# Reading a nanobody interface on a spirochaete TPM domain

A lone tryptophan sits at the end of a helix in this target, a TPM domain-containing protein from Spirochaetales. Nearby loops and a second helix complete the site where a nanobody was modelled. All structures and binding outcomes here are computer predictions, not measurements.

Target sequence: MKKSLTLRILLGLIISLGRIFQIASLEVPPLSGYVNDNARLLSSSESSQIENYLAAVENSSGAQIVLLTIPSLEGDSLESFSIRVAEKWALGQSDRDDGILLLVAFI

Starting nanobody: EVQLVESGGGLVQTGDSLRLSCAASGSIGEIYYMAWFRQAPGKQRELVARVNFKDVPFYADFAKVRFTISRDTAKQTVYLQMSSLRPEDTAVYYCAVAAEGNRYWGQGTQVTVSS

Backbone model:
């Protein structure tokens, strides 16, 4: 597969859409774990495997990697939303260069 | 108002153990991780250990063998068990808490290890 595309397309689509929207500030969802699959892209098994992997990465390297999927940016900008998520979820603190958000969003 | 209160520091001898505690008081919100940092005179503050809300720890290399971080969620408290203390562990130890939208620091507790 490749990447399809369809799944993360949103990043590419956001650039192509230019017609973003302005204003609606999408609410940052609650942090529930390393995997926050609000767009329901993952099976339970896939989610558990990624969860375990990201926990092991933090345990061994200190990198705080969190995955968030959302069904739509609802006109919000990807960059602005990503920053708000990182801030609310306390990613990128002062051993802080260890914080990474993996965001997958659909239009 | 949120406060972090560290305790458990003191003067000990090489080879001794100490247990540091840090309790968060006030309406701190959802805690995402709790950590211990230390700062020796003339040095920059450095991470000792961190534990997140999934109880996944991370330790600095110097702490991996001799120190253990743990937390009690119900009490909003983080602990640092320090064993086999050495003079180079002498520092002010600071508690840090990252919570929803905010990060907090304690005032520090002195740990002094004599030879």
């Amino acid at each position: 597969m490749k990447k399809s595309l369809t799944l993360r397309i949103l990043l590419g689509l956001i650039i192509s859409l230019g017609r973003i929207f302005q204003i609606a500030s999408l609410e940052v969802p609650p942090l529930s774990g390393y995997v926050n699959d609000n767009a329901r892209l993952l099976s339970s098994s896939e989610s558990s495997q990624i969860e375990n992997y990201l926990a092991a990465v933090e345990n061994s390297s200190g990198a705080q990697i969190v995955l968030l999927t959302i069904p739509s940016l609802e006109g919000d900008s990807l960059e602005s939303f990503s920053i708000r998520v990182a801030e609310k979820w306390a990613l990128g603190q002062s051993d802080r260069d260890d914080g990474i958000l993996l965001l997958v969003a659909f239009i | 108002e949120v406060q972090l209160v560290e305790s458990g520091g003191g003067l000990v001898q090489t080879g001794d153990s100490l247990r540091l505690s840090c309790a968060a008081s006030g309406s701190i919100g959802e805690i995402y991780y709790m950590a211990w940092f230390r700062q020796a005179p003339g040095k920059q503050r450095e991470l000792v250990a961190r534990v997140n809300f999934k109880d996944v720890p991370f330790y600095a290399d110097f702490a991996k063998v001799r120190f253990t971080i743990s937390r009690d969620t119900a009490k909003q408290t983080v602990y640092l068990q320090m064993s086999s203390l050495r003079p180079e562990d002498t520092a002010v130890y600071y508690c840090a808490v990252a919570a929803e939208g905010n990060r907090y620091w304690g005032q520090g507790t002195q740990v002094t290890v004599s030879s």

Numbering runs sequentially along each chain, without an antibody scheme. Every replacement was in the nanobody, and each variant was built on and compared with the best design so far, called the parent sequence.

## 1. A35->S/R50->K/P57->T

In CDR2, R50 formed a salt bridge with target E58, hydrogen-bonded to G62's backbone and lay against Q64. P57's backbone bonded to target N59, while A35 had no stable partner. Predicted engagement of the target intensified, making this the parent sequence.

K50 kept both polar interactions but rested on target G62 instead of Q64. T57 kept the backbone bond, and S35 remained uninvolved. No single replacement could be credited.

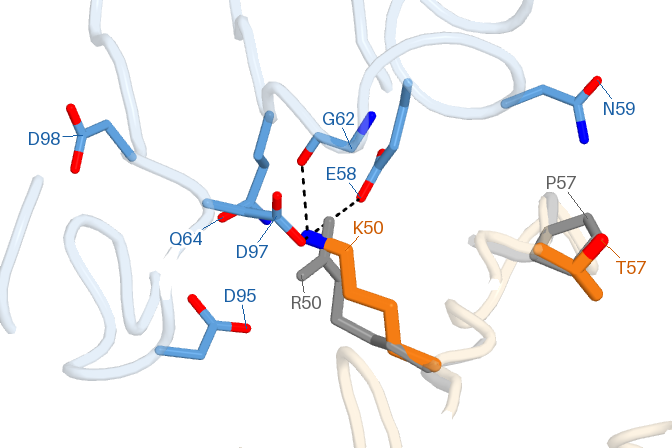
R50->K/P57->T near target E58, N59 and G62, with old side chains gray, new ones orange and target residues blue. Each close-up shows one of several predicted models, with close polar atoms joined by dashes; the text goes by what most predictions agree on, which may be fewer bonds.

## 2. Y32->M/R103->S

Y32 in CDR1 rested on target L31 and W89. R103 in CDR3 lay against target A90 and Q93 and bonded to the backbone of A90 and L91. Predicted affinity declined from that of the parent sequence.

M32 reached target W89 and A90 but left L31, and S103 only grazed Q93. Losing the aromatic ring, arginine's hydrogen bonds or both could explain the drop.

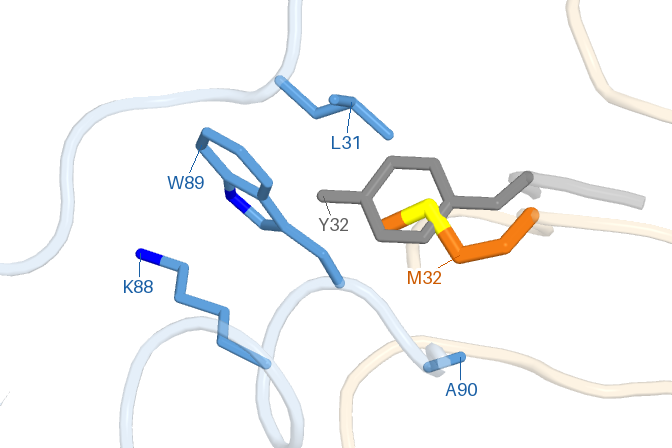
Y32->M beside target L31, W89 and A90.

## 3. A98->G

A98 in CDR3 only brushed target A90. The change seemed to help predicted binding and was carried forward.

Glycine made no closer contact, but Y33 settled against target A90, framework F37 met target R96, and framework R45 formed a salt bridge with target D95. Removing the methyl group may have let the nanobody seat more closely.

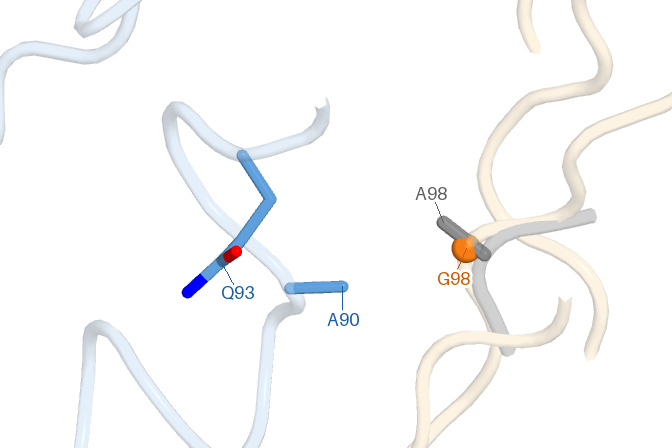
A98->G near target A90 and Q93.

## 4. F53->Y/T57->E/A99->L

F53 covered target L31 and S32, T57's backbone bonded to target N59, and A99 skimmed target K88 and A90. Predicted engagement waned sharply.

No reliable binding pose emerged. The added hydroxyl, charge or bulk could each have been responsible.

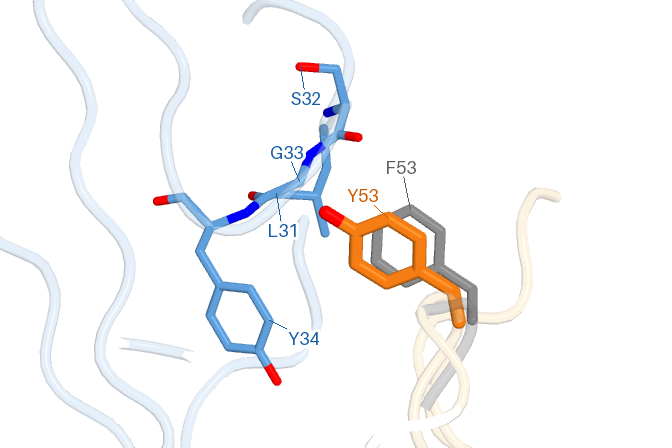
F53->Y laid onto the parent pose beside target L31, S32 and Y34.

## 5. N52->V

N52 in CDR2 hydrogen-bonded to target Y34 and E58. Predicted affinity fell far below the parent's.

This replacement alone left the complex without a dependable pose. Valine's side chain cannot form hydrogen bonds, so the asparagine amide probably anchored the loop between these two polar groups.

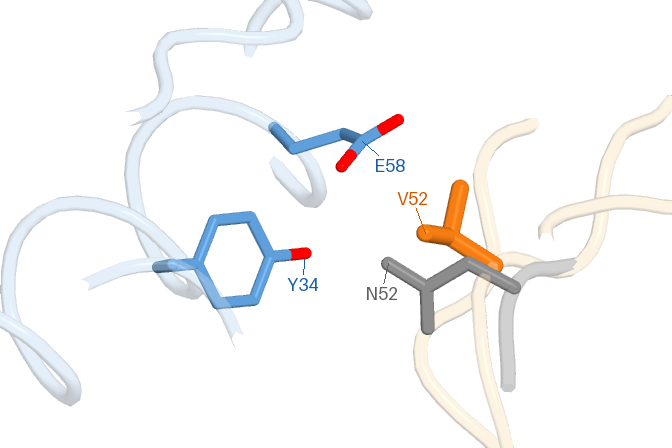
N52->V laid onto the parent pose near target Y34 and E58.

## 6. Y32->R/E100->A

Y32 leaned on target L31 and W89, and E100 in CDR3 formed a salt bridge with target K88. The change seemed to hurt predicted binding badly.

R32 still touched both partners and added target A90, but A100 hardly reached K88. G101 gained a backbone bond to target E87, while Y33, R45 and K54 lost polar links to target A90, D95 and S32, respectively. Removing an acid and adding a base beside a lysine plausibly spoiled the charge match.

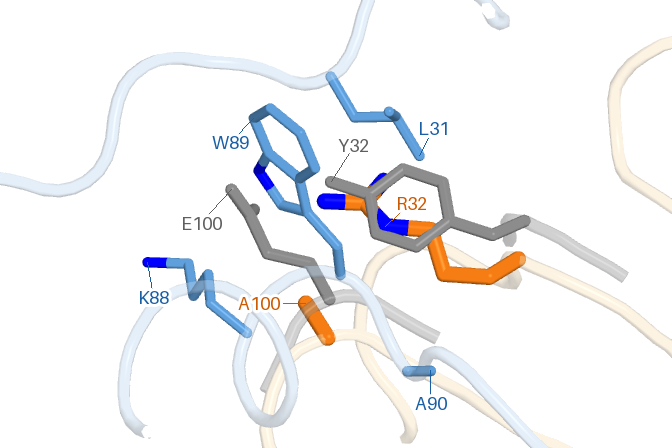
Y32->R/E100->A near target L31, K88 and W89.

## 7. Y32->Q/V56->H

Y32 covered target L31 and W89, while V56 in CDR2 nestled among target Y34, A55, E58 and N59. Modelled engagement dropped steeply.

The variant could not be placed with confidence. Both replacements put more polar groups at packing positions, and either may have mattered.

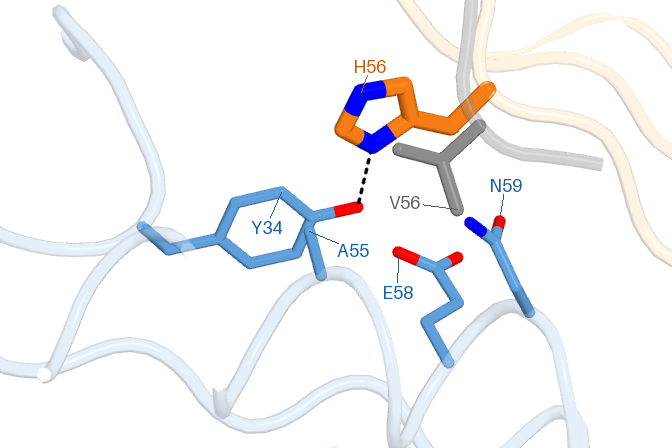
V56->H near target Y34, A55, E58 and N59.

## 8. T57->L/G98->F

T57 held target N59 through its backbone, and G98 grazed target A90. Expected affinity showed a large decline.

L57 preserved the bond, while F98 only brushed target A90, Q93 and S94. Y33 shifted from target A90 to E58 and Q64, and F37 lost target R96. Bulk at 98 may have undone the seating glycine allowed, though leucine could have contributed.

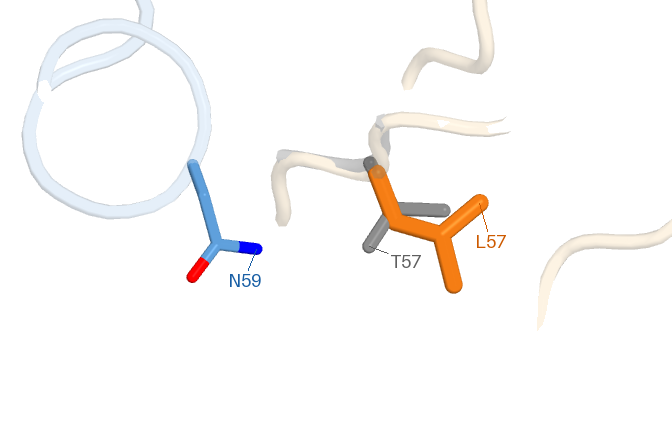
T57->L beside target N59.

## 9. Y33->H/K54->L

Y33 in CDR1 rested on target A90 and bonded to its backbone, and K54 in CDR2 bonded to the backbone of target S32. The pair seemed to help predicted binding and entered the parent sequence.

H33 kept the hydrogen bond with less packing. L54 gave up lysine's bond and settled against target G33 and Y34. Leucine suits an aromatic neighbour, although its effect was not isolated.

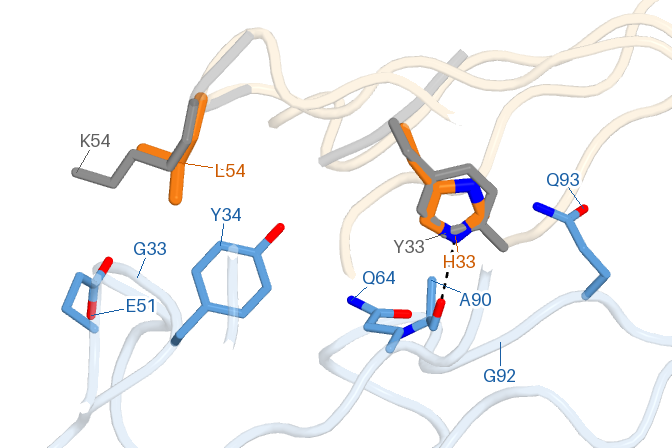
Y33->H/K54->L near target G33, Y34 and A90.

## 10. Y32->K/F58->N

Y32 sat against target L31 and W89, and F58 in CDR2 lay across target S60, S61 and G62. Predicted engagement weakened greatly.

No convincing pose remained. Flat rings can cover both hydrophobic groups and exposed backbone, and lysine and asparagine probably offered poorer coverage.

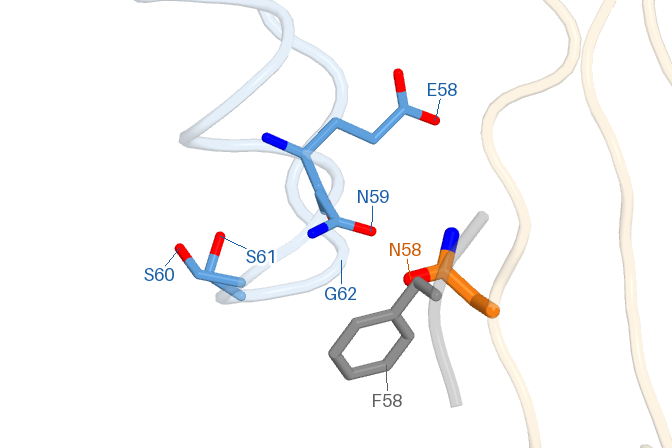
F58->N beside target S60, S61 and G62.

## 11. F53->T/V56->P/R103->S

F53 touched target L31 and S32, V56 sat between target Y34 and the E58 helix, and R103 gripped the target's A90–G92 loop. Computed affinity landed far below the parent's.

The nanobody adopted a different pose, with T53 bonding to target N59, S103 bonding to target S48 and P56 lacking a stable partner. Giving up three contacts together probably undermined the original arrangement.

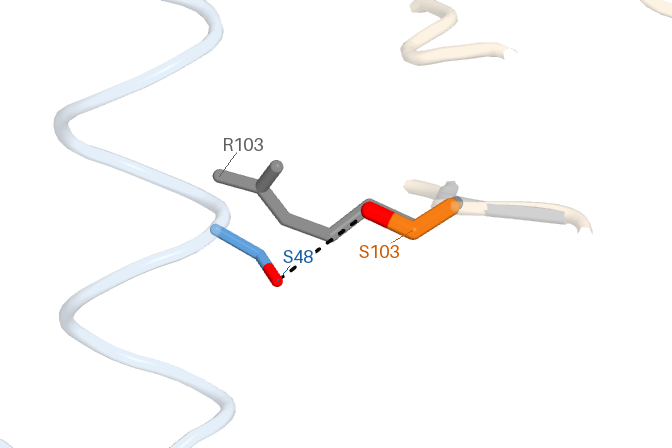
R103->S near target S48, with the old binder laid onto the new pose.

## 12. Y32->E/V56->I

Y32 contacted target L31 and W89, and V56 contacted target Y34, A55, E58 and N59. The change seemed very harmful to predicted binding.

The pose became uncertain. Isoleucine is a conservative substitute, so a charge against hydrophobic residues was the likelier, though unproven, cause.

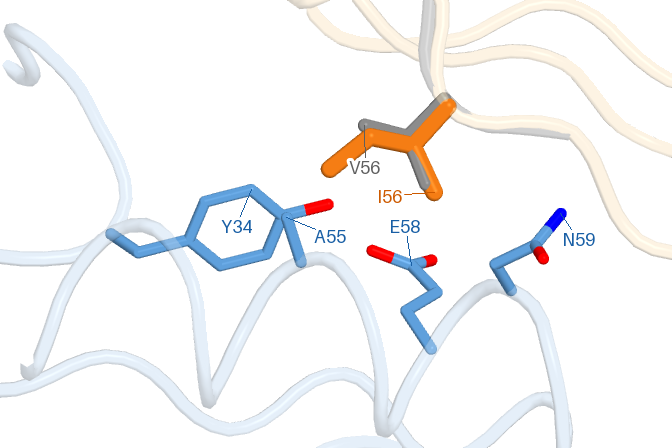
V56->I laid onto the parent pose near target Y34, A55, E58 and N59.

## 13. V56->A

V56 filled the space beside target Y34, A55, E58 and N59. Predicted engagement waned.

Alanine left target A55 and made only glancing contact with the other three, suggesting it was too small for the space.

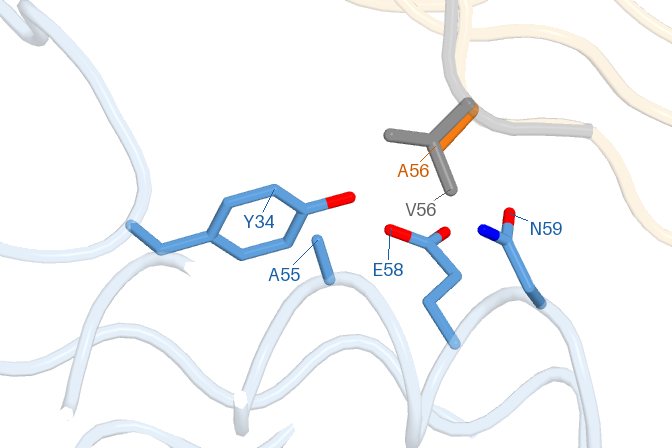
V56->A near target Y34, A55, E58 and N59.

## 14. A99->S

A99 in CDR3 lightly touched target K88 and A90. Predicted affinity stayed about level, and the parent sequence was retained.

Serine made the same faint contacts, its hydroxyl apparently finding no target partner.

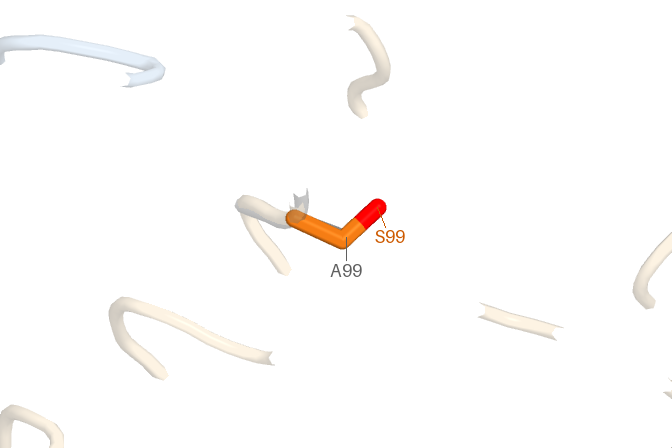
A99->S, with no target residue close enough to be drawn.

## 15. K50->T/N52->V/N102->L

K50 formed salt bridges with target E58 and D98 and bonded to G62's backbone. N52 bonded to target Y34 and E58, and N102 skimmed target A90. The change seemed to damage predicted binding severely.

No trustworthy pose was found. N52->V had done the same alone, so little could be learned about the other replacements.

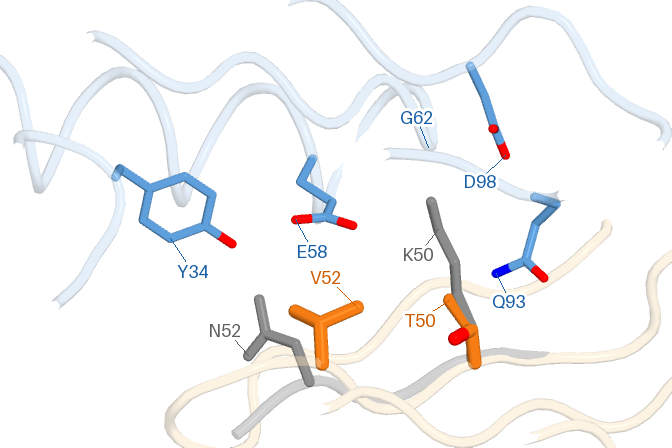
K50->T/N52->V laid onto the parent pose near target Y34, E58 and D98.

## 16. V56->F

V56 fitted against target Y34, A55, E58 and N59. Modelled engagement diminished.

Phenylalanine kept target Y34 and A55 but lost E58 and N59, although H33 gained a bond to target G92's backbone. With alanine also falling short, the space appeared to prefer valine's size and shape.

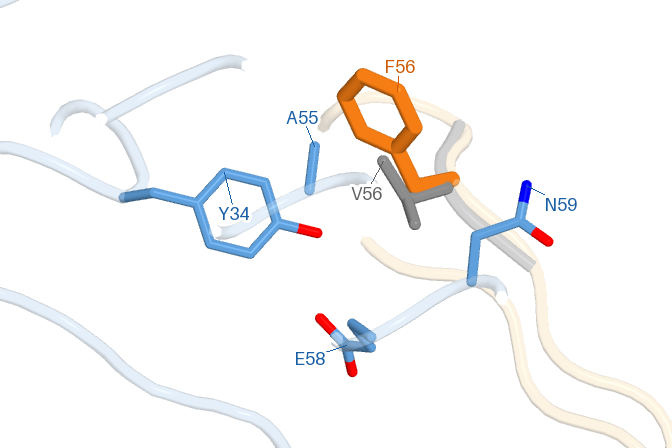
V56->F near target Y34, A55, E58 and N59.

## 17. F53->W/F58->Y/G101->K

F53 rested on target L31 and S32, F58 covered target S60–G62, and G101 in CDR3 made a backbone-to-backbone hydrogen bond with target K88. Expected affinity declined steeply.

The variant had no credible pose. All three side chains grew, and the new lysine might also have repelled target K88.

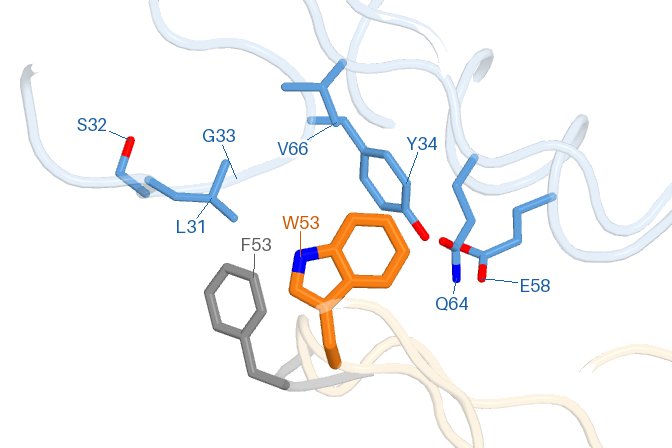
F53->W near target L31, S32, G33 and Y34.

## 18. H33->Y/K50->R

H33 bonded to the backbone of target A90, while K50 engaged target E58, G62 and D98. Restoring the starting residues seemed to do little to predicted binding, and the parent sequence stayed.

Y33 kept its bond, added another to target G92 and touched Q64, A90 and Q93. R50 lost target D98 but held E58 and G62, met Q64 and bonded to Q93. The extra contacts brought no evident gain, hinting that the earlier improvements owed more to the accompanying replacements.

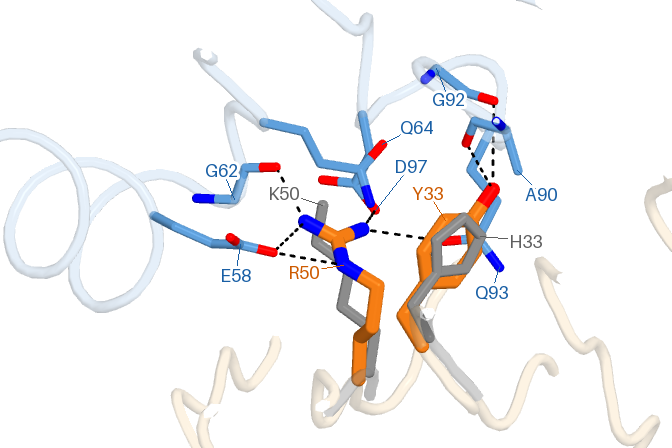
H33->Y/K50->R near target E58, Q64, A90 and Q93.

## 19. K50->G/G101->L

K50 paired with target E58 and D98, and G101's backbone bonded to target K88. Predicted engagement fell away sharply.

No pose could be assigned confidently. Losing the salt bridges, crowding the backbone contact or both could have been the cause.

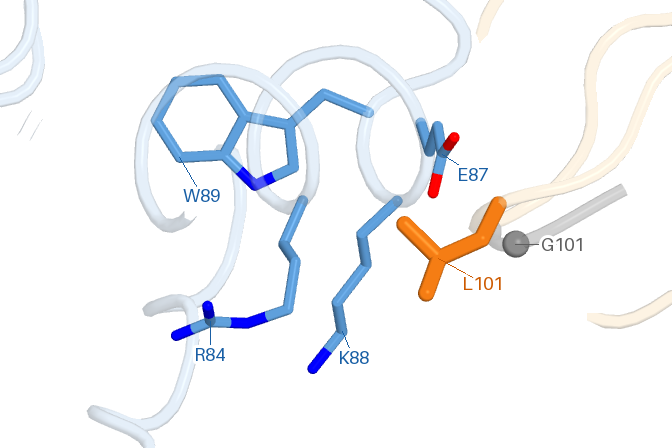
G101->L laid onto the parent pose near target E87, K88 and W89.

## What this target wants

The best design was variant 9, carrying Y33->H/A35->S/R50->K/K54->L/P57->T/A98->G. Its predicted binding was far better than the starting nanobody's, with a confidently modelled interface.

Final nanobody: EVQLVESGGGLVQTGDSLRLSCAASGSIGEIYHMSWFRQAPGKQRELVAKVNFLDVTFYADFAKVRFTISRDTAKQTVYLQMSSLRPEDTAVYYCAVGAEGNRYWGQGTQVTVSS

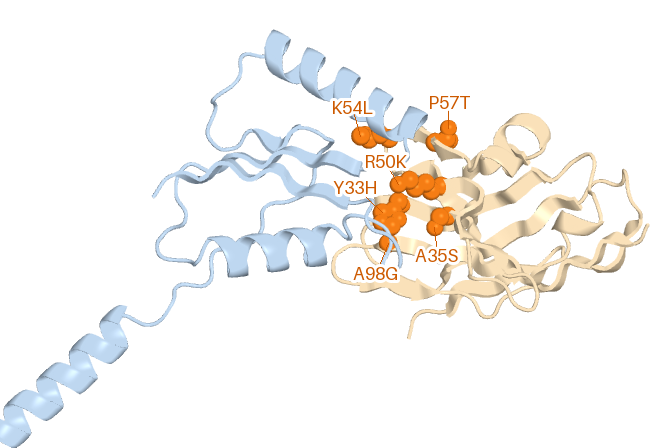
The final complex, with the target pale blue, the nanobody pale orange and side chains that differ from the start as orange spheres.

Single replacements gave the clearest guidance. The predictions favor asparagine at nanobody position 52 to bond with target Y34 and E58, a compact valine at 56 beside them, and glycine at 98. Position 99 accepted alanine or serine.

Combined replacements gave less certain support for aromatic Y32 against target L31 and W89, F53 and L54 along the target's L31–Y34 loop, and F58 over its S60–G62 stretch. The models also favor lysine or arginine at 50 facing target E58, histidine or tyrosine at 33 bonding to target A90, E100 opposite target K88, and R103 reaching the target's loop backbone. Framework F37, L47 and R45 added contacts around target D95 and R96.

The predictions argue against removing the hydrogen bonds at 52 or making 56 much smaller or larger. More tentatively, they discourage charge at 32, loss of the positive charge at 50, and bulk at 98 or 101.